Engineer: This site asks a binder to cover exposed nonpolar side chains on β-strands while also satisfying the polar groups of neighbouring loops. The target is a bacterial DNA-binding protein, possibly a single domain of it, and the design is an 86-residue minibinder.

Target: MEKKMYVELPPFTGRNVPIKEIARAMGKDPHYVRLAIQQGAVKFGVAMKVGDASEFSYYCPDRKVWEETGYFRDVTKEKAHA

Starting binder: SSPLERLERRNARKQLRKIRRNLRKLIRKIRGGKDITPQMVKDVIDLAKKMVSWARPYVKPTDKYLVQVLRLIAELERLKAELEAQ

Predicted complex (target, then binder):
């Protein structure tokens, strides 16, 4: 990993970044990103499937997403985001 | 605490609740006699520990959701051992 000396860090909040946002940032469709997480091809997310669920549950913290893709959205300056 | 810290805690607690829900589902399937292998349980435990490690810095060590998730992981470790002994 290459060390950055002059990069201003985004104001991370630990927000779980929606797959669609990540896909748009990467220039990929959401299916590609979901598979990449499931197969461990990317480091920014984990996918868990338990029981009879037909879909995976994803956890992609904003810091991890930014570290790998450079994407960050500052939701603290936007209305009604909880 | 600052507004940023409150938001960080809210985000982390939200994920801990989701982890809790998933772990409870797995425990119910095992106790209900579903065909769950020890390897399937191990994989879920490893993923849960990773997710917890990502959420843990933003909550107190005594956070109720953190404690509940850690207890469920411990229960899954015991259930995994029982499955291995069969």
């Amino acid at each position: 990993m290459e060390k950055k000396m002059y990069v201003e860090l985004p104001p991370f909040t630990g927000r779980n970044v929606p797959i669609k946002e990540i896909a748009r940032a990467m220039g990929k469709d959401p299916h590609y990103v979901r598979l990449a997480i499931q197969q461990g091809a990317v480091k920014f997310g984990v996918a868990m499937k338990v029981g009879d669920a037909s879909e995976f549950s994803y956890y992609c913290p904003d810091r991890k997403v930014w570290e790998e893709t450079g994407y960050f959205r500052d939701v603290t300056k936007e209305k009604a985001h909880a | 605490s600052s507004p940023l810290e409150r938001l960080e805690r809210r985000n982390a607690r939200k994920q801990l609740r989701k982890i809790r829900r998933n772990l409870r589902k797995l425990i119910r399937k095992i106790r209900g006699g579903k065909d769950i292998t020890p390897q399937m349980v191990k994989d879920v435990i490893d993923l849960a520990k990773k997710m917890v490690s990502w959420a843990r810095p933003y909550v107190k060590p005594t956070d109720k959701y953190l404690v509940q998730v850690l207890r469920l992981i411990a229960e899954l470790e015991r259930l995994k051992a029982e499955l291995e002994a069969q």

How do they meet?

Analyst: Binder helix 1 runs from the target loop around T13 toward target V50 and G51, while helix 2 lies over target V46, M48 and Y59. All structures and outcomes here are predictions from a modelled interface, not measurements. Each mutant is compared with the baseline, the best design so far.

Engineer: What does N11M do in binder helix 1?

Analyst: The modelled interface deteriorates sharply. Binder N11 hydrogen-bonds to target T13, including its backbone, and rests against target G14. With methionine, the binder cannot be placed reliably. A methionine side chain lacks the amide's hydrogen-bonding groups, which probably accounts for the loss.

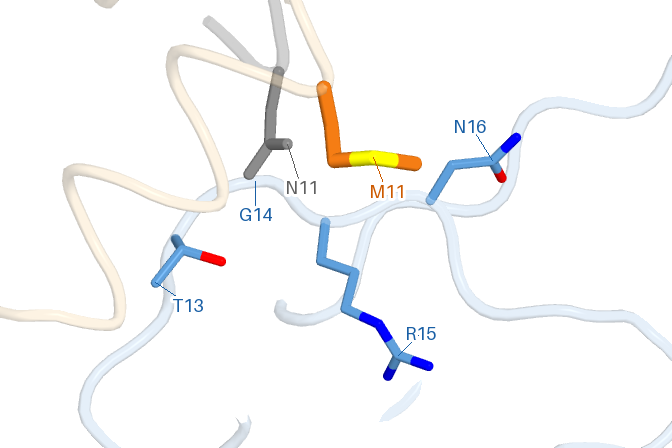
N11M laid onto the earlier pose, with the old side chain gray, the new one orange, and target T13, G14, R15 and N16 blue. These views use one predicted model apiece and draw its polar contacts as dashes; the discussion ignores those that don't recur across predictions.

Engineer: And K50A, in helix 2?

Analyst: It is predicted to be strongly deleterious. Binder K50 lies against target V46, and the mutant has no dependable pose to inspect. Lysine carries a long hydrocarbon stretch beneath its charge, so it may supply nonpolar cover that alanine cannot.

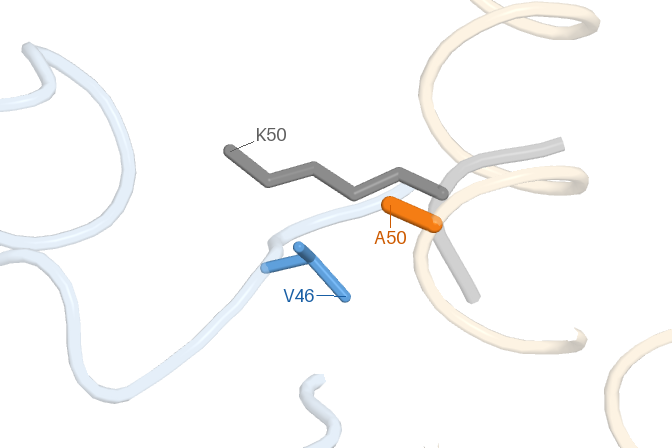
Binder substitution K50A beside target V46.

Engineer: How does L7Y compare with the starting design?

Analyst: It is predicted to be neutral, so leucine stays. Tyrosine keeps the leucine's contact with target T13 and also reaches target V75 and T76. Elsewhere, binder Y58 meets target G14, while binder L4 leaves target T13. The wider reach brings no clear net benefit.

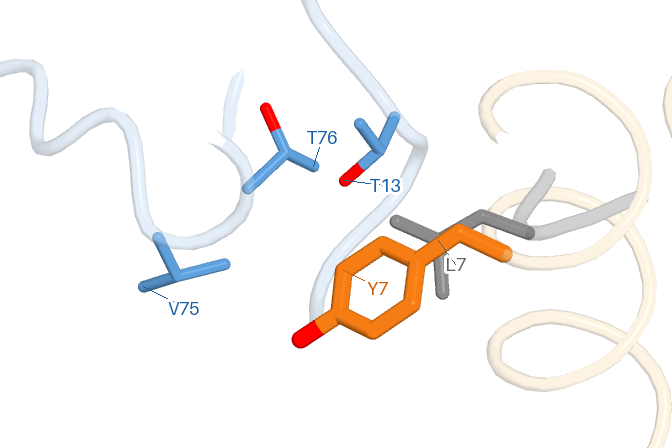
L7Y with target T13, V75 and T76.

Engineer: What about E8Q, next door?

Analyst: The modelled interface improves greatly, and E8Q enters the baseline. Binder E8 simply rests against target T13. Glutamine keeps that contact and adds a hydrogen bond to the backbone of target F12. The side chains are nearly the same size, so the likely advantage is a neutral amide that can donate a hydrogen bond, as a carboxylate cannot.

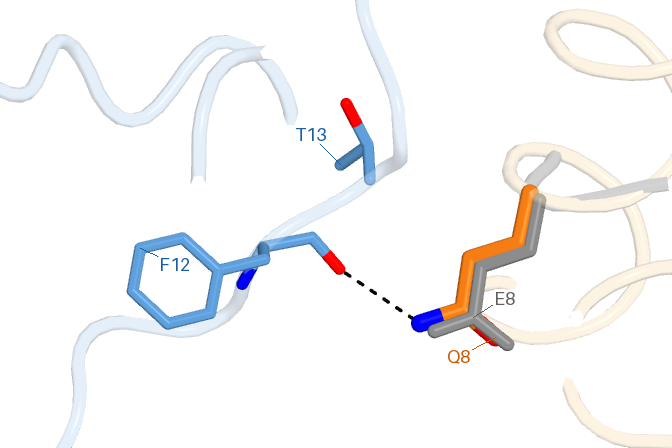
E8Q next to target F12 and T13.

Engineer: From that baseline, what happens with Q8I?

Analyst: This mutant underperforms in silico by a wide margin. Isoleucine still touches target T13, but the hydrogen bond to target F12 disappears, and a new contact between binder A55 and target Y59 does not compensate. Together with the glutamate result, this suggests that the backbone bond is what makes Q8 valuable.

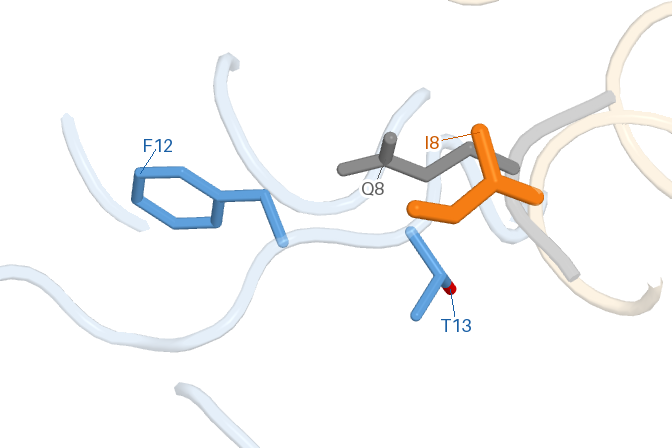
Q8I alongside target F12 and T13.

Engineer: Back at binder position 7, how does L7N fare?

Analyst: It is predicted to destabilize the complex substantially. Asparagine still meets target T13, and binder L4 gains target P11, but binder Q15 loses target N16 and binder W54 loses target F44. Since tyrosine is tolerated here, the position may need a larger side chain with nonpolar surface. Asparagine is also a poor helix former.

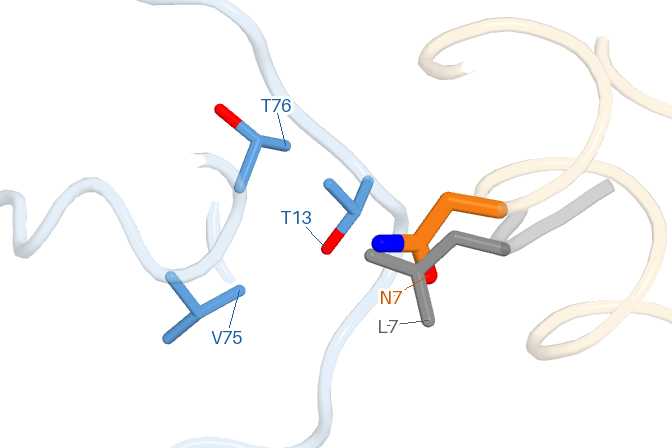
L7N shown with target T13, V75 and T76.

Engineer: What is the prediction for Y58I on the binder?

Analyst: The substitution is expected to reduce affinity considerably. In the baseline, binder Y58 lies against target G14; with isoleucine, the arrangement of the complex becomes uncertain. Glycine leaves its backbone exposed, and a flat ring plausibly covers it better than a short, branched side chain.

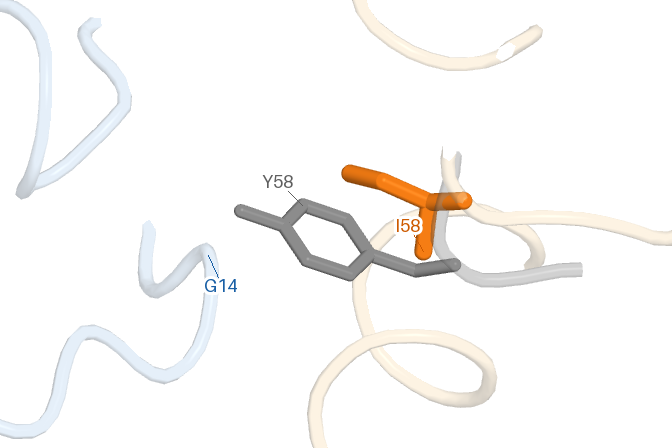
Binder substitution Y58I near target G14.

Engineer: And A55I, about a turn away in the same helix?

Analyst: It far outperforms the baseline in silico and is carried forward with E8Q. Binder A55 only grazes target Y59, whereas isoleucine settles against it. The larger side chain probably fills spare room beside the ring. The gain comes even though binder Q15 parts from target N16 and binder V44 from target M48.

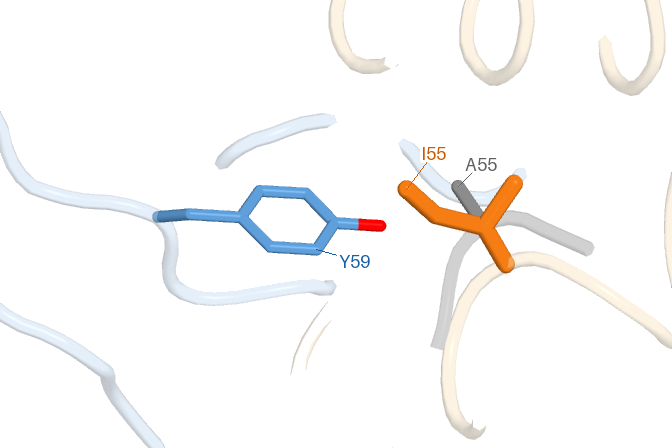
A55I beside target Y59.

Engineer: Binder Q15 also faces that tyrosine. What does Q15I give?

Analyst: The modelled interface deteriorates. Isoleucine touches target Y59 as glutamine does, and binder M51 gains contact with target M48, so the contacts do not explain the decline. The baseline keeps Q15.

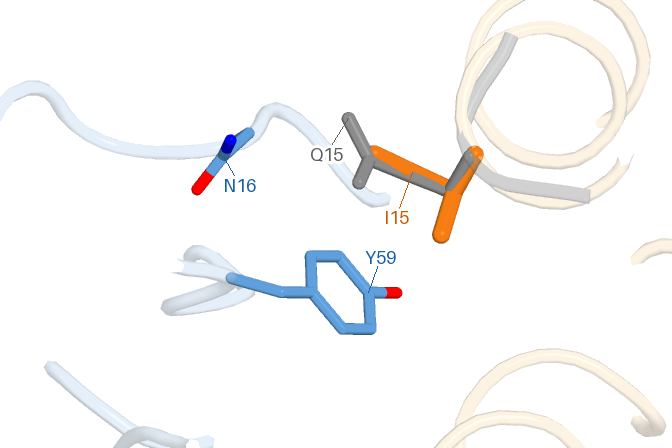
Q15I with target N16 and Y59.

Engineer: Further along helix 1, what about K29R?

Analyst: Predicted affinity is essentially unchanged, and lysine is retained. Either residue forms a salt bridge with target D52. Arginine also leans on target G51, and binder V44 picks up target V50, to little effect. The shared positive charge may be why the two are interchangeable.

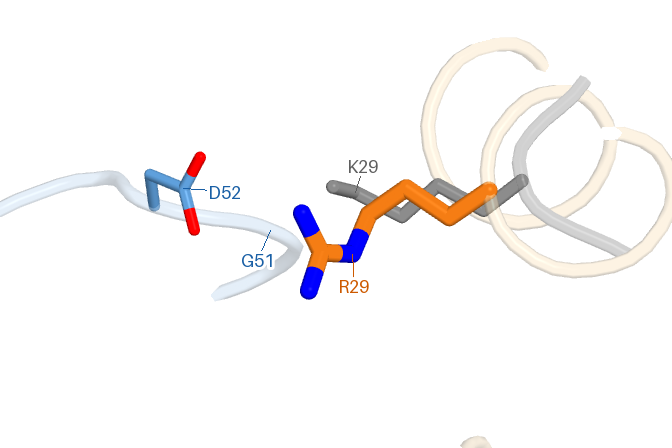
K29R near target G51 and D52.

Engineer: How does the complex respond to W54Y?

Analyst: That substitution is predicted to be deleterious. Binder W54 spreads across target F44, G45, V46, Y59, P61 and K64. Tyrosine gives up F44 and G45, keeps the rest, and hydrogen-bonds to the backbone of target K43. Apparently the new bond cannot replace the coverage of the broader indole ring.

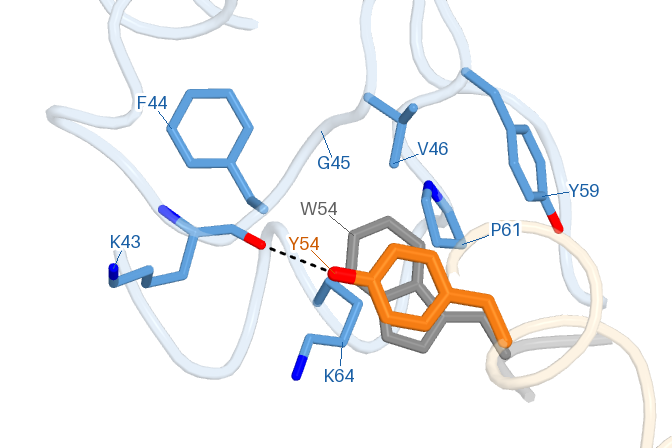
W54Y among target K43, F44, G45, V46, Y59, P61 and K64.

Engineer: And W54S at the same position?

Analyst: Here the modelled interface deteriorates severely. Of the patch that tryptophan covers, serine reaches only target P61. Such a small polar side chain presumably leaves most of that nonpolar surface unburied.

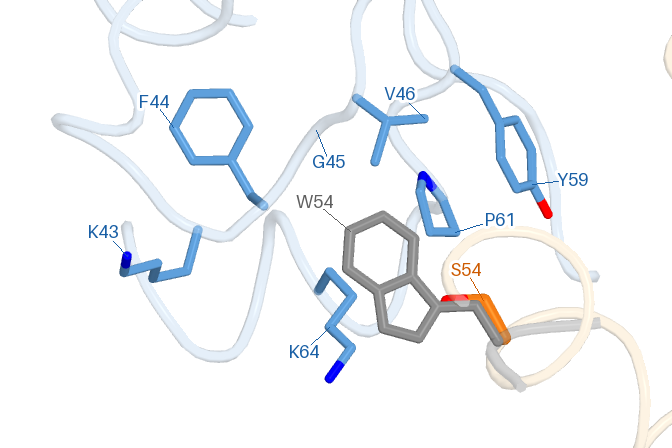
W54S with the target patch that includes F44, V46, Y59 and P61.

Engineer: Returning to helix 1, what does Q15R do?

Analyst: The mutant underperforms in silico. The binder adopts a different pose, in which R15 hydrogen-bonds to target Q39, with a backbone bond involved, in place of glutamine's contact with target Y59. These bonds belong to another arrangement, so they cannot be read as additions to the existing interface.

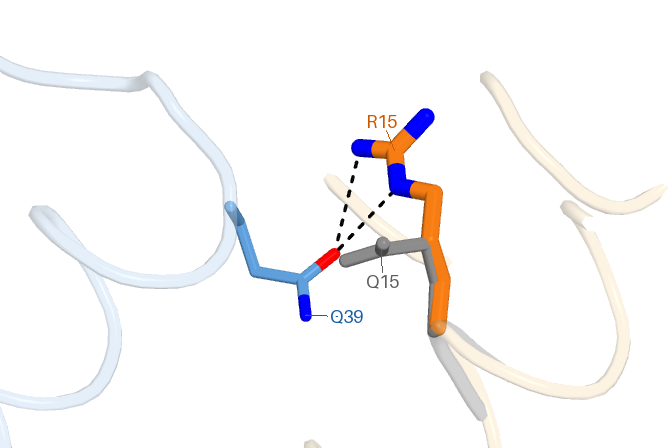
Q15R and target Q39, with the old binder laid onto the new pose.

Engineer: Where does W54L fall?

Analyst: It is expected to reduce affinity greatly, so W54 stays. Leucine holds on to target Y59, P61 and K64 but misses F44, G45 and V46. Hydrophobicity alone seems insufficient. Tyrosine costs less than leucine or serine, which points to a preference for a broad aromatic face.

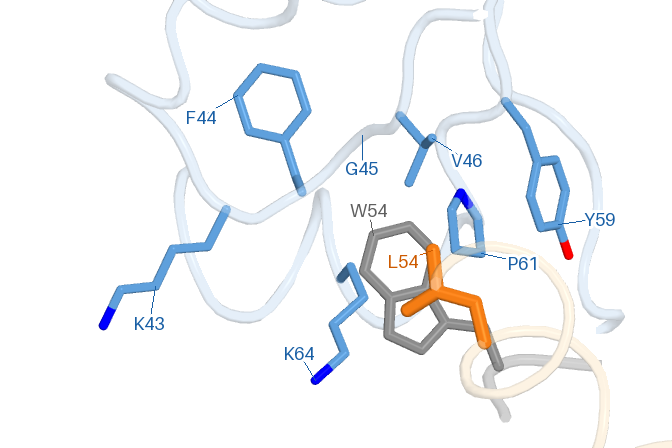
W54L amid target residues including F44, V46, Y59, P61 and K64.

Engineer: What comes of L47A in binder helix 2?

Analyst: It is predicted to be beneficial and joins the baseline. Leucine touches target V46 and M48, while alanine keeps only M48. However, binder L23 and V44 now meet target M48 too, and binder N11 reaches target R15. One reading is that removing bulk lets the surrounding helices seat more closely.

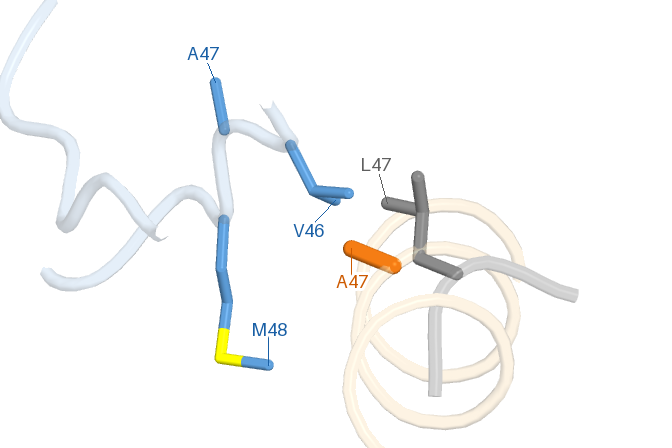
Binder substitution L47A opposite target V46, A47 and M48.

Engineer: With that in place, how does I55F do?

Analyst: Phenylalanine is predicted to destabilize the complex, and isoleucine is kept. Both touch target Y59, so the contacts alone do not distinguish them. With alanine and phenylalanine each trailing isoleucine, the space may best suit a medium-sized aliphatic group.

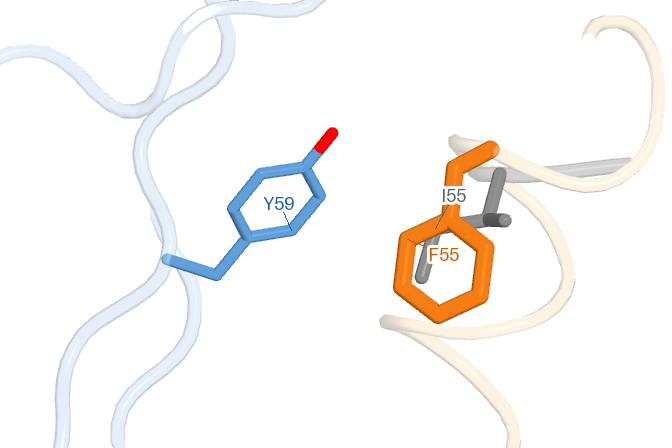
I55F next to target Y59.

Engineer: And M51V?

Analyst: It performs on a par with the baseline in silico and is not adopted. Valine keeps methionine's contacts with target V46 and Y59 but loses M48. Binder K25 and L26 come against target V50, and binder K29 hydrogen-bonds to that residue's backbone. Meanwhile, binder N11 leaves target R15 and binder L23 leaves target M48. These shifts may roughly cancel.

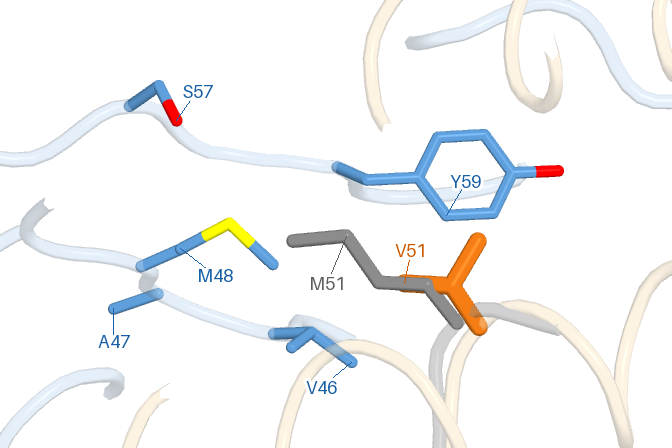
M51V with target V46, A47, M48, S57 and Y59.

Engineer: Which design ranks highest overall?

Analyst: The one combining E8Q, L47A and A55I. It far outperforms the starting binder in silico, and its interface is predicted with confidence.

Its sequence is: SSPLERLQRRNARKQLRKIRRNLRKLIRKIRGGKDITPQMVKDVIDAAKKMVSWIRPYVKPTDKYLVQVLRLIAELERLKAELEAQ

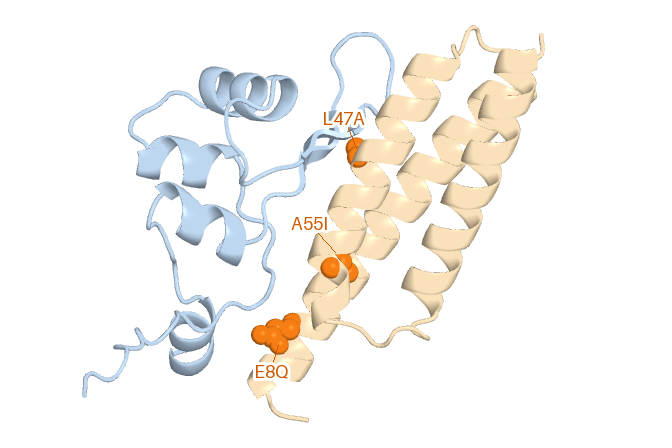
The final complex, with the target pale blue, the binder pale orange, and the side chains changed by E8Q, L47A and A55I as orange spheres.

Engineer: So what does this target want from a binder?

Analyst: Along the target loop from F12 to G14, the predictions favor amides that hydrogen-bond to the backbone, supplied by binder Q8 and N11. Around them, they favor leucine or tyrosine at binder position 7 and tyrosine at 58.

Over the target's strands, they favor nonpolar surface of a fitting size. That means binder W54 spanning the broad patch, a medium-sized I55 against target Y59, the long K50 against target V46, and a small alanine at binder position 47 beside target M48. Glutamine is preferred at binder position 15, for unclear reasons. There is more freedom at binder position 51, where methionine or valine serves, and at 29, where lysine or arginine pairs with target D52.

On the binder, the predictions argue against swapping the loop-facing amides for nonpolar groups, placing glutamate at 8 or asparagine at 7, shrinking K50, W54 or Y58, and overfilling 47 or 55. An added contact does not by itself mean better predicted binding.